The surface covered by this antibody Fv lay near the C-terminus of its target, an antibiotic biosynthesis monooxygenase from Emticicia. It comprised a helical stretch rich in charged side chains and an adjoining patch of phenylalanines and prolines. All structures and changes in binding described here were computed, not measured.

Target sequence: MKIFLLLTGLLCFQQLAFSQNKVLEIVTIEIKEGTNKDFEDAITKAKAVISKAKGFISYEAKHCIEQENKYVFLIYWESVEAHMKGFRESDLYKEYRSFLAPFFKTPPVVQHFN

Starting design: VH: QVQLLESGAELARPGASVKLSCKASGYTFTRYAMQWVRQRPGQGLEWIGAIFLNIGRTRYSQKFKGKATLTADTSSSTASMQLSSLASEDSAVYYCAREGMGLDYWGQGTSVTVSS VL: DIQMTQSPSSLSASLGGKVTITCKANQDIYDELAWYQHKPGKGPRLLIYYASKLESGISSRFSGSGSGRDYSFSISNLEPEDAATYYCLQYAVLPYTFGGGTKLEIK

Here is the predicted structure of the unmutated complex.
């Protein structure tokens, strides 16, 4: 009985902690054929720019193993507002975008997760 | 204070080439792409291409591949477009525009007239 | 390439009135859409970016809305200087593409 109550309380605390925190932005990108190396070099430069944004937490880029021209970015923000309003409306975003946009084959798909 | 000053009007014969220039000021030239757009008489706006100075790449609309060549001189903050093998269809006003959120600052336009 | 269908191609409106212009993309462009005013002899002027954000120095009589593929642009309290051709631009992916334009005349 007491062990159940302690485990139940711990699970509730963990769920509350998850619900209060940072937001994951997932960007799915398809690039023009034959541009992978140049795109990956551009990601390095773009990462340095976005890392200056207020409310930015972390950034990873992953290359799809099965699809040569497909990438995902995994970007943590303090909030959706930090990304969508703070960053996306800033001069930092203009610079960030200018490194990456030349490579897009289709419009990137942007989604947020909590 | 961002300004894009385009070169003066051009009159050319068919088969000739012209080089249009766009001098940028009021911002860090290499941080923003320079775009080129044209408008033929009575027509809408057409995107020609872009030069991305920060990564050293150019991109062209399929229609303008082989017609337009984009270059830039970072020491003078000047973007240029050469139009080759001019025909009457190339008569238009040509704009340079900086890429921020969309094309946020534009030059005044350069008129190119191709006549025999 | 992304196609932008802008309508109407022309319209006339009275001073003090309101007009609405639409652009439809053939695929999602995720609000990477801008609206321009273009008058003869001048370079186009950016009015709205990111579908709904008013450019600095532009009157709040201009507004934009929409998402996904469907976008709208409005001018309220029409003034004589609003007579111009208006264009949407998608800047989500190269090649960037303009709508066909809307010529606005003020009666």
């Amino acid at each position: 009985m007491k062990i159940f109550l302690l485990l139940t309380g711990l699970l509730c605390f963990q769920q509350l902690a998850f619900s209060q925190n940072k937001v994951l932005e997932i960007v799915t990108i398809e690039i023009k054929e034959g541009t992978n190396k140049d795109f990956e070099d551009a990601i390095t430069k773009a990462k340095a720019v976005i890392s200056k944004a207020k409310g930015f937490i972390s950034y990873e880029a992953k290359h799809c193993i099965e699809q040569e021209n497909k990438y995902v970015f995994l970007i943590y923000w303090e909030s959706v507002e930090a990304h969508m309003k703070g960053f996306r409306e800033s001069d930092l975003y203009k610079e960030y975008r200018s490194f990456l946009a030349p490579f897009f084959k289709t419009p990137p798909v942007v989604q947020h997760f909590n | 204070q961002v300004q894009l000053l385009e070169s003066g009007a051009e009159l050319a014969r068919p088969g000739a080439s012209v080089k249009l220039s766009c001098k940028a000021s009021g911002y860090t030239f290499t941080r923003y792409a320079m775009q080129w757009v044209r408008q033929r008489p009575g027509q809408g706006l057409e995107w020609i291409g872009a030069i991305f100075l920060n990564i050293g790449r150019t991109r062209y609309s399929q229609k303008f591949k082989g017609k337009a060549t984009l270059t830039a001189d970072t020491s003078s903050s000047t973007a240029s477009m050469q139009l080759s093998s001019l025909a009457s269809e190339d008569s238009a006003v040509y704009y340079c525009a900086r890429e921020g959120m969309g094309l946020d600052y534009w030059g005044q336009g350069t008129s190119v007239t191709v006549s025999s | 390439d992304i196609q932008m269908t802008q309508s109407p191609s022309s319209l006339s409106a009275s001073l003090g009135g309101k007009v609405t212009i639409t652009c439809k993309a053939n695929q999602d462009i995720y609000d990477e859409l801008a609206w321009y005013q273009h008058k003869p002899g001048k370079g186009p002027r950016l009015l709205i970016y990111y579908a709904s954000k008013l450019e600095s120095g532009i009157s709040s009589r201009f507004s934009g809305s929409g998402s996904g593929r469907d976008y709208s642009f409005s001018i309220s309290n029409l003034e004589p200087e609003d007579a111009a051709t208006y264009y949407c631009l998608q800047y989500a992916v190269l090649p960037y593409t303009f709508g066909g334009g809307t010529k606005l005349e003020i009666k």

Residues are numbered sequentially along each chain, and those without a VH or VL label belong to the target. In the starting model, salt bridges joined VH Arg31 to Glu95, VH Glu99 to Arg97, VH Asp104 to Lys94, VL Glu32 to Arg88 and Arg97, and VL Lys53 to Glu89. CDR-H2 covered Phe99, Pro102 and Phe103, while CDR-L1 and CDR-L3 gathered around Pro107. Each variant was made from, and compared with, the best design up to that point, termed the parent.

Under VH Gly100→Asn, VL Tyr91→Ile and VL Leu94→Val, predicted binding was far worse. In the parent, VH Gly100 had grazed Lys94, the backbone of VL Tyr91 had hydrogen-bonded to Arg97, and VL Leu94 had lain at the edge of Lys32, Ala101 and Pro102. The variant could not be placed reliably on the target, and the loss could not be traced to any one replacement.

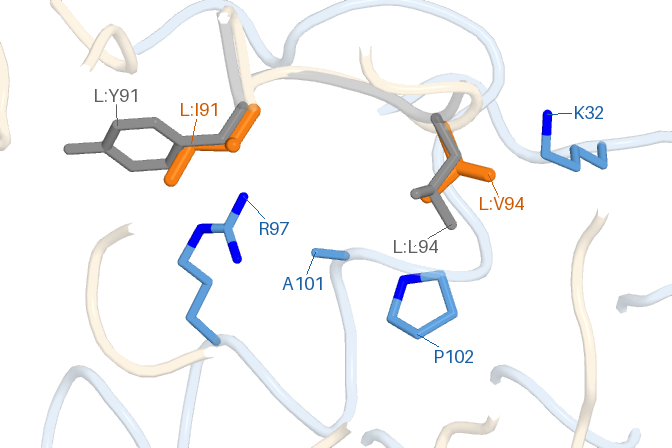
VL Leu94→Val and VL Tyr91→Ile, with old side chains in gray, new ones in orange, and target Lys32, Arg97, Ala101 and Pro102 in blue. Throughout, dashed lines are the polar contacts of just the one model drawn; only those that persist from model to model count as bonds in the text.

With VH Arg31→Tyr, the Fv was predicted to bind far less strongly. The arginine in CDR-H1 had formed a salt bridge with Glu95, which a neutral ring cannot do. No dependable model of the complex emerged, but the result suggested that a positive charge was useful here.

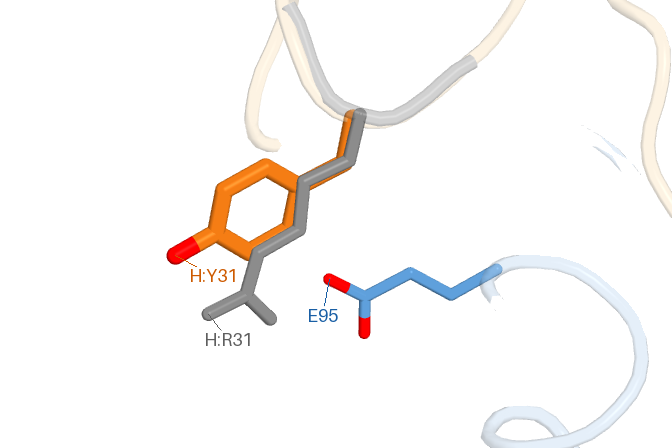
VH Arg31→Tyr beside target Glu95, with the variant superimposed on the parent's pose.

The computed effect of VL Gln27→Asp on binding was detrimental. Both the old and the new CDR-L1 side chain only brushed Pro107, so the contacts did not explain the decline.

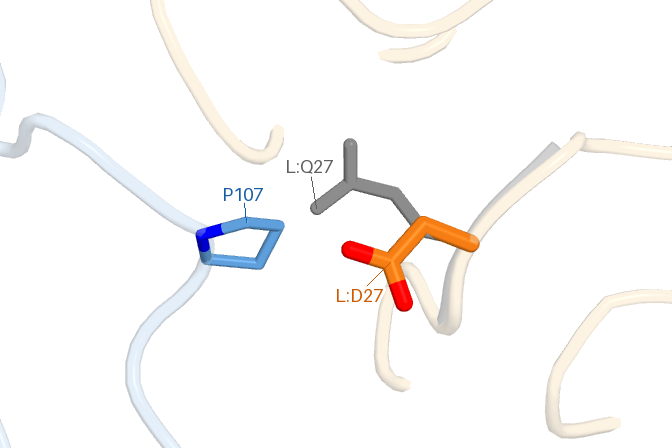
VL Gln27→Asp near target Pro107.

Under VL Lys53→Tyr, modelled binding was much worse. The lysine in CDR-L2 had rested against Glu89 and paired with its carboxylate. The variant's position on the target was uncertain, and removal of that charge pair was the likeliest cause of the loss.

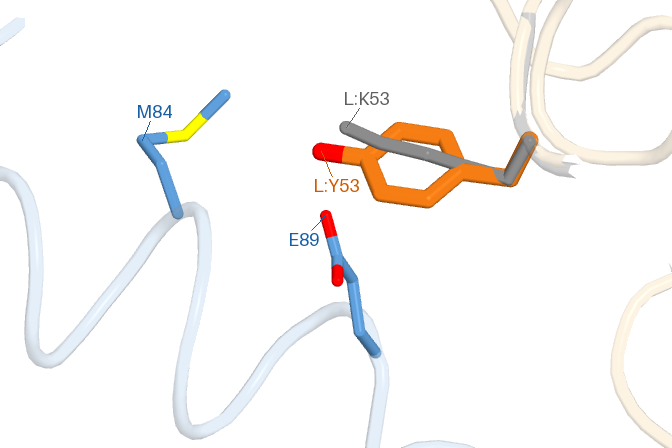
VL Lys53→Tyr with target Met84 and Glu89, overlaid on the parent's pose.

Carrying VH Tyr32→Trp, VH Asn54→Ser and VL Tyr30→Trp, the Fv was expected to bind much less strongly. VH Trp32 still lay against Lys94 and also reached Asp91, VH Ser54 kept the hydrogen bond to Ser98 and the contact with Phe99, and VL Trp30 still covered Pro107 and Val109. The bulkier indoles may have fitted poorly, but these largely preserved contacts offered no clear explanation.

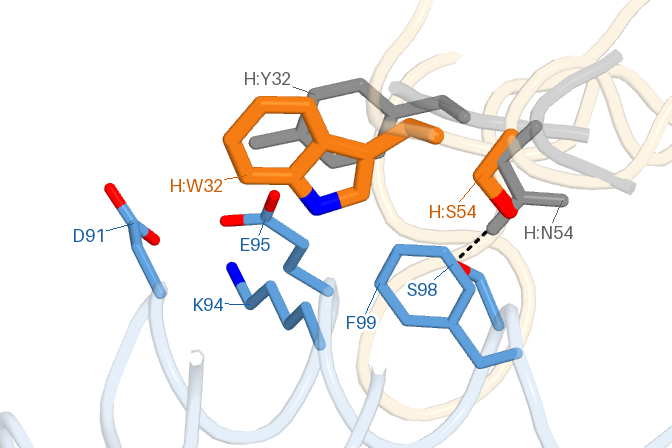
VH Asn54→Ser and VH Tyr32→Trp with target Asp91, Lys94, Glu95, Ser98 and Phe99.

The predicted effect of VH Arg57→Asn, VH Met101→Val and VL Tyr91→Arg was strongly detrimental. VH Asn57 gave up a salt bridge to Asp38 and packing against Phe103. The short VH Val101 scarcely reached Lys94, whereas methionine had spanned Glu89, Tyr93 and Lys94. VL Arg91 retained the backbone hydrogen bond to Arg97 but set a like charge against it. The salt bridges from VH Asp104 to Lys94 and from VL Glu32 to Arg97 also disappeared, so both packing and electrostatics probably suffered.

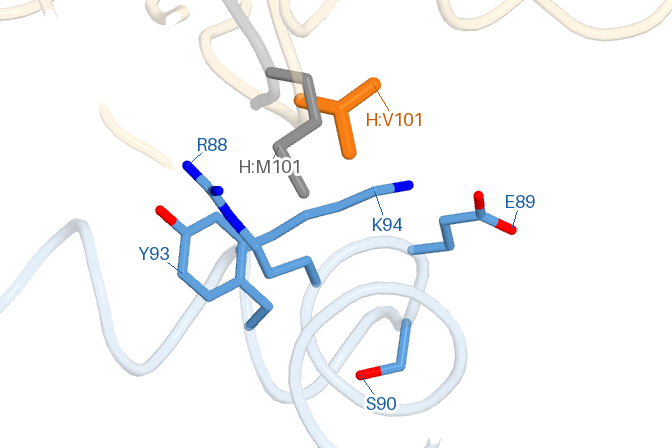
VH Met101→Val among target Arg88, Glu89, Ser90, Tyr93 and Lys94.

Under VH Arg31→Lys, predicted binding was better. Lysine preserved the salt bridge to Glu95, packed against that residue and added a backbone hydrogen bond to Ser98, although VL Glu32 lost its salt bridge to Arg97. Unlike the earlier tyrosine, it kept the positive charge, and its slimmer tip apparently fitted the helix more closely than that of arginine. This variant became the parent.

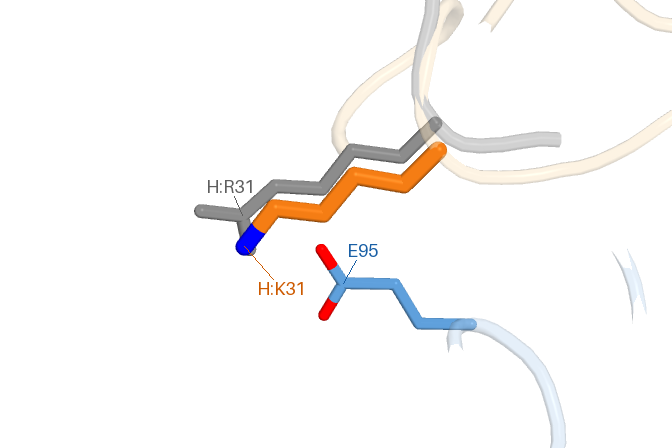
VH Arg31→Lys beside target Glu95.

With VH Arg59→Ile and VL Tyr50→Ile, the Fv was predicted to bind about as strongly as before. VH Ile59 stayed against Pro102 but could not hydrogen-bond to its backbone, and VL Ile50 lost the tyrosine's hydrogen bonds and packing with Arg88. Those interactions may have contributed little, as is common where water competes for polar groups, or the two replacements may have offset each other. The parent was retained.

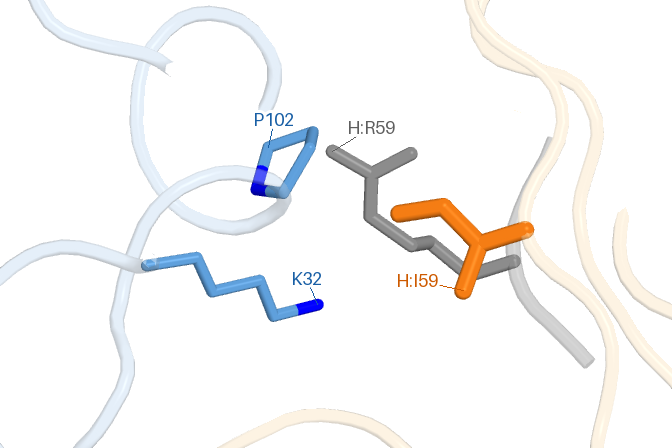
VH Arg59→Ile with target Lys32 and Pro102.

The modelled effect of VH Gly100→Asp, VH Met101→Ile and VL Val93→Thr was severely detrimental. VH Asp100 gained a salt bridge to Lys94, and VH Ile101 lay against Tyr93 and Lys94 instead of Glu89 and Lys94. VL Thr93 hydrogen-bonded to the Phe104 backbone but covered less of the loop from Phe104 to Pro107. Meanwhile, VH Lys31 lost its packing with Glu95 and its bond to Ser98, and VH Tyr32 came away from Lys94. The new polar contacts may therefore have come at the expense of CDR-H1.

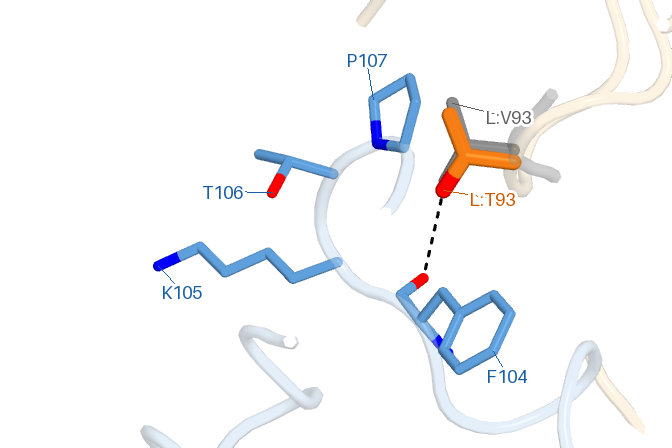
VL Val93→Thr against target Phe104, Lys105, Thr106 and Pro107.

Under VH Lys31→His, VL Tyr30→Lys and VL Tyr50→Gly, computed binding was far worse. No trustworthy arrangement of the complex was obtained. Histidine, being mostly uncharged, would be a poor substitute for lysine opposite Glu95, and the other replacements removed the rings that had covered Pro107, Val109 and Arg88. Any of these changes could have contributed.

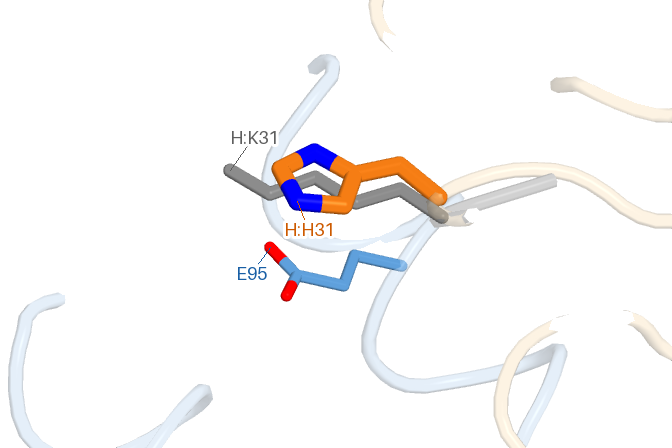
VH Lys31→His beside target Glu95, with the variant placed in the parent's pose.

Given VH Asn54→Ser, VH Met101→Leu and VL Lys53→Tyr, the Fv was expected to bind far less strongly. In the parent, VH Asn54 had engaged Ser98 and Phe99, VH Met101 had contacted Glu89 and Lys94, and VL Lys53 had paired with Glu89. The new contacts could not be established. Because VL Lys53→Tyr had already been damaging alone, it could have accounted for the loss without either VH replacement.

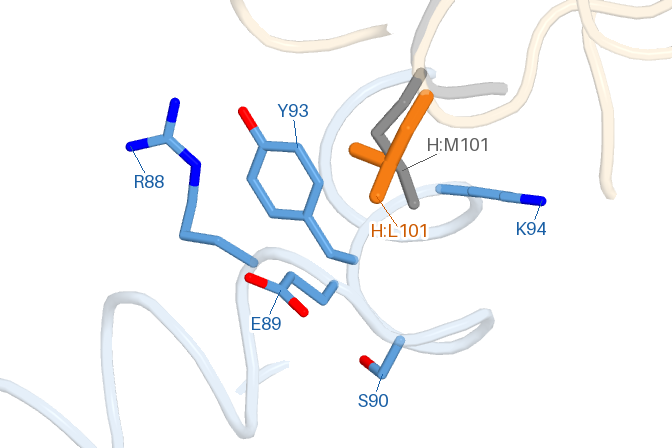
VH Met101→Leu, superimposed on the parent's pose, with target Arg88, Glu89, Ser90, Tyr93 and Lys94.

The predicted effect of VH Phe52→Asp on binding was strongly detrimental. The phenyl ring in CDR-H2 had lain across Ser98 and Pro102, which the aspartate hardly reached. Contacts gained elsewhere, including a restored salt bridge from VL Glu32 to Arg97, did not compensate. This uncharged part of the target appeared to need a broad packing surface and offered a carboxylate no evident partner.

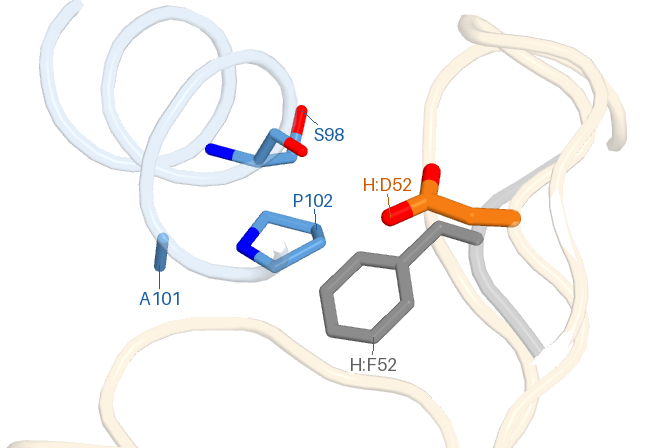
VH Phe52→Asp facing target Ser98, Ala101 and Pro102.

Under VH Tyr32→Gln, VH Met101→Ile and VH Asp104→Glu, modelled binding was better. The replacements converged on Lys94. VH Gln32 maintained the tyrosine's contact with it, VH Ile101 added Tyr93 to the contacts with Glu89 and Lys94, and the longer VH Glu104 packed against the lysine while keeping the salt bridge. A closer enclosure of Lys94 was a plausible cause, although no replacement could be credited individually, and VH Ile101 had also appeared in a much poorer variant. All three were carried into the new parent.

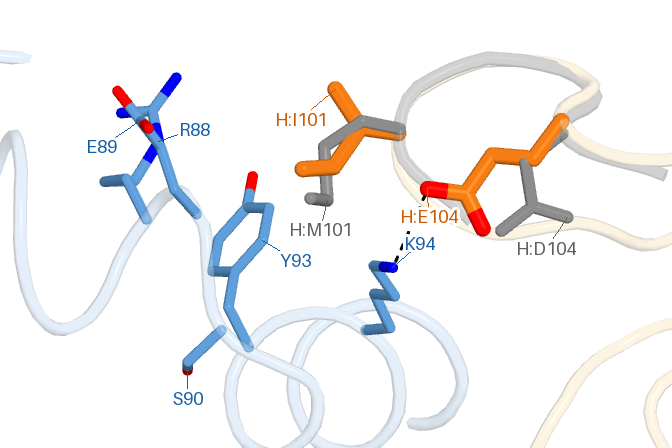
VH Met101→Ile and VH Asp104→Glu with target Arg88, Glu89, Ser90, Tyr93 and Lys94.

With VH Phe52→Tyr and VH Arg57→Ile, the Fv was predicted to bind more strongly. VH Tyr52 preserved the aromatic cover over Ser98 and Pro102. VH Ile57 exchanged the salt bridge to Asp38 for nonpolar contact with Phe103, and VL Leu94 settled against Pro102. Better packing across the hydrophobic patch seemed to outweigh the lost charge pair, though the two replacements were not tested separately. This variant became the parent.

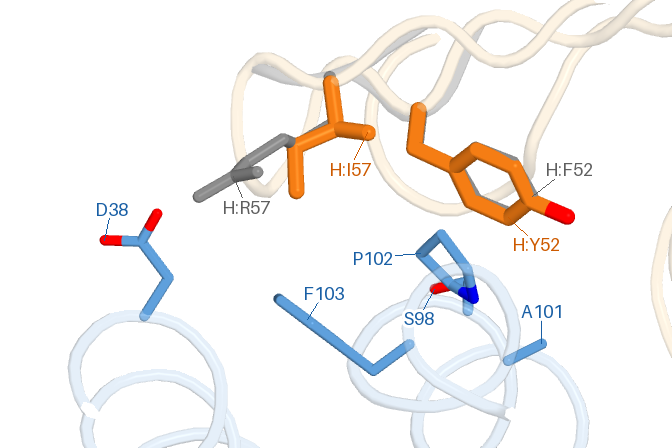
VH Phe52→Tyr and VH Arg57→Ile with target Asp38, Ser98, Ala101, Pro102 and Phe103.

The computed effect of VH Tyr52→Leu and VH Arg98→Glu was severely detrimental. VH Arg98 had sat close to the like charge of Lys94, so reversing it might have looked helpful, yet the variant had no well-defined binding mode. Loss of the ring over Ser98 and Pro102 may have been responsible, or the arginine may have supported the shape of CDR-H3.

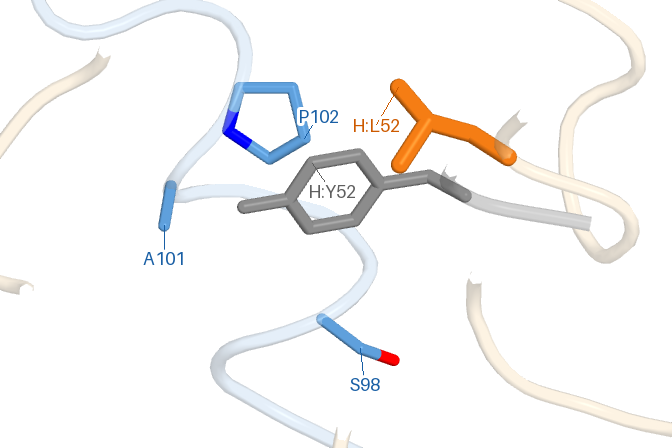
VH Tyr52→Leu facing target Ser98, Ala101 and Pro102.

Under VH Tyr52→His and VL Tyr96→Thr, predicted binding was worse. The histidine ring still contacted Ser98 and Pro102, but VL Thr96 lost the tyrosine's hydrogen bond to Arg97 and made no lasting contact with the target. VH Arg59 also ceased to pack against Lys32 and Pro102. The missing hydrogen bond and the smaller, more polar VH ring were both possible causes.

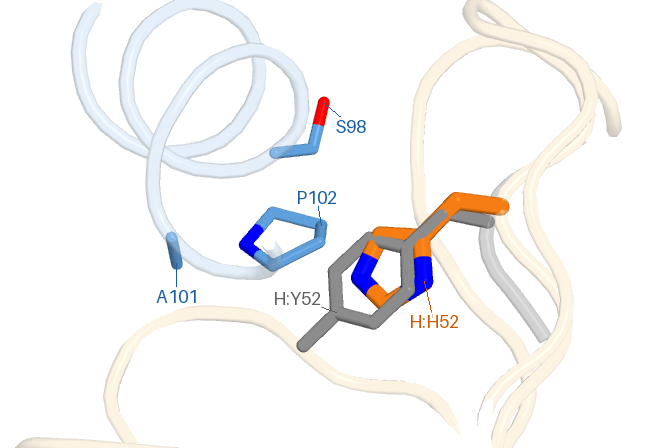
VH Tyr52→His facing target Ser98, Ala101 and Pro102.

Carrying VL Lys53→Phe, VL Tyr91→Thr and VL Tyr96→Leu, the Fv was expected to bind much less strongly. VL Phe53 only skimmed Met84 and Glu89 where lysine had formed a salt bridge, and VL Leu96 could not hydrogen-bond to Arg97. VL Thr91 kept its bond to Arg97, which ran through the backbone. The result agreed with earlier indications that Glu89 and Arg97 were best met by polar side chains long enough to reach them.

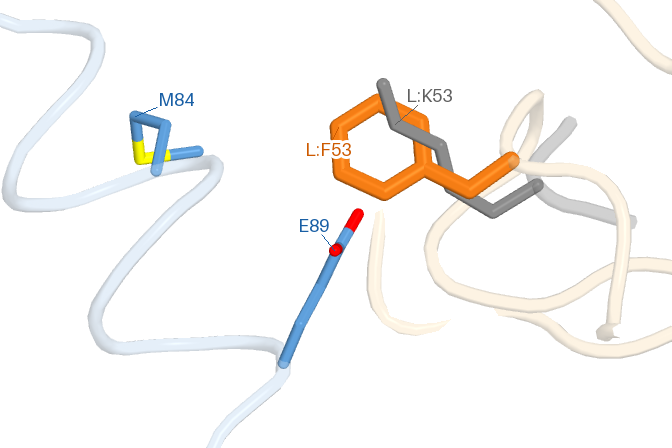
VL Lys53→Phe with target Met84 and Glu89.

The predicted effect of VL Asp28→Gly on binding was essentially neutral. This CDR-L1 position made only glancing contact with Pro107 before and after, so its side chain probably added little to the interface. The parent was retained.

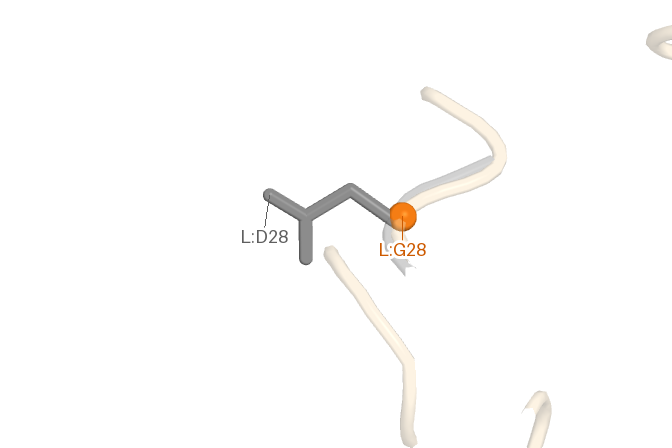
VL Asp28→Gly, with no target residue near enough to be shown.

The best design overall combined VH Arg31→Lys, VH Tyr32→Gln, VH Phe52→Tyr, VH Arg57→Ile, VH Met101→Ile and VH Asp104→Glu with an unchanged VL. It was predicted to bind far better than the starting design, and its interface was modelled with confidence.

Final design: VH: QVQLLESGAELARPGASVKLSCKASGYTFTKQAMQWVRQRPGQGLEWIGAIYLNIGITRYSQKFKGKATLTADTSSSTASMQLSSLASEDSAVYYCAREGIGLEYWGQGTSVTVSS VL: DIQMTQSPSSLSASLGGKVTITCKANQDIYDELAWYQHKPGKGPRLLIYYASKLESGISSRFSGSGSGRDYSFSISNLEPEDAATYYCLQYAVLPYTFGGGTKLEIK

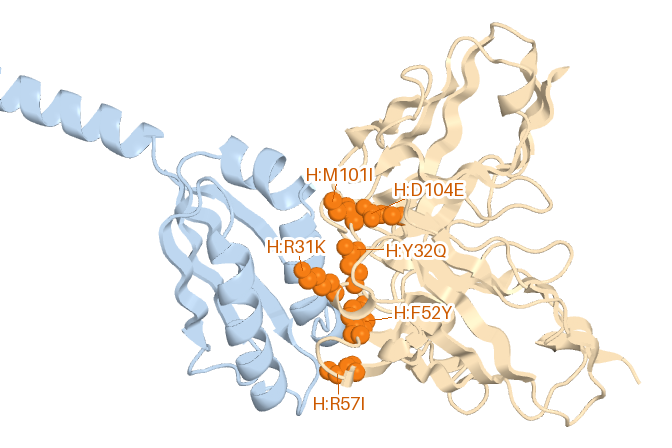
The whole final complex, with the target in pale blue, the binder in pale orange and the side chains that differ from the start as orange spheres.

Taken together, the predictions favored a binder that matched the charges of the helical stretch and covered the neighboring hydrophobic patch. The acidic residues were best met by lysines, with VH Lys31 against Glu95 and VL Lys53 opposite Glu89, although only the latter formed a salt bridge in the final model. Lys94 was best surrounded by the combination of VH Gln32, VH Ile101 and VH Glu104. Arg97 was held by VH Glu99, VL Tyr96 and the backbone of VL Tyr91, and Arg88 was paired with VL Glu32. On the hydrophobic side, the preferred arrangement placed tyrosine or phenylalanine at VH position 52 over Ser98 and Pro102, VH Ile55 and VH Ile57 against Phe103, and VL Tyr30 and VL Val93 around Pro107.

The predictions argued most directly against replacing the positive charge at VH position 31 or VL position 53 with an aromatic ring, and against aspartate at VH position 52 or, less severely, VL position 27. Combined replacements also cautioned against shortening VL Tyr96 or placing a positive charge beside Arg97. VL Asp28, and VH Arg59 and VL Tyr50 as a pair, tolerated the changes tried. Additional salt bridges or hydrogen bonds did not ensure better predicted binding when existing packing was lost.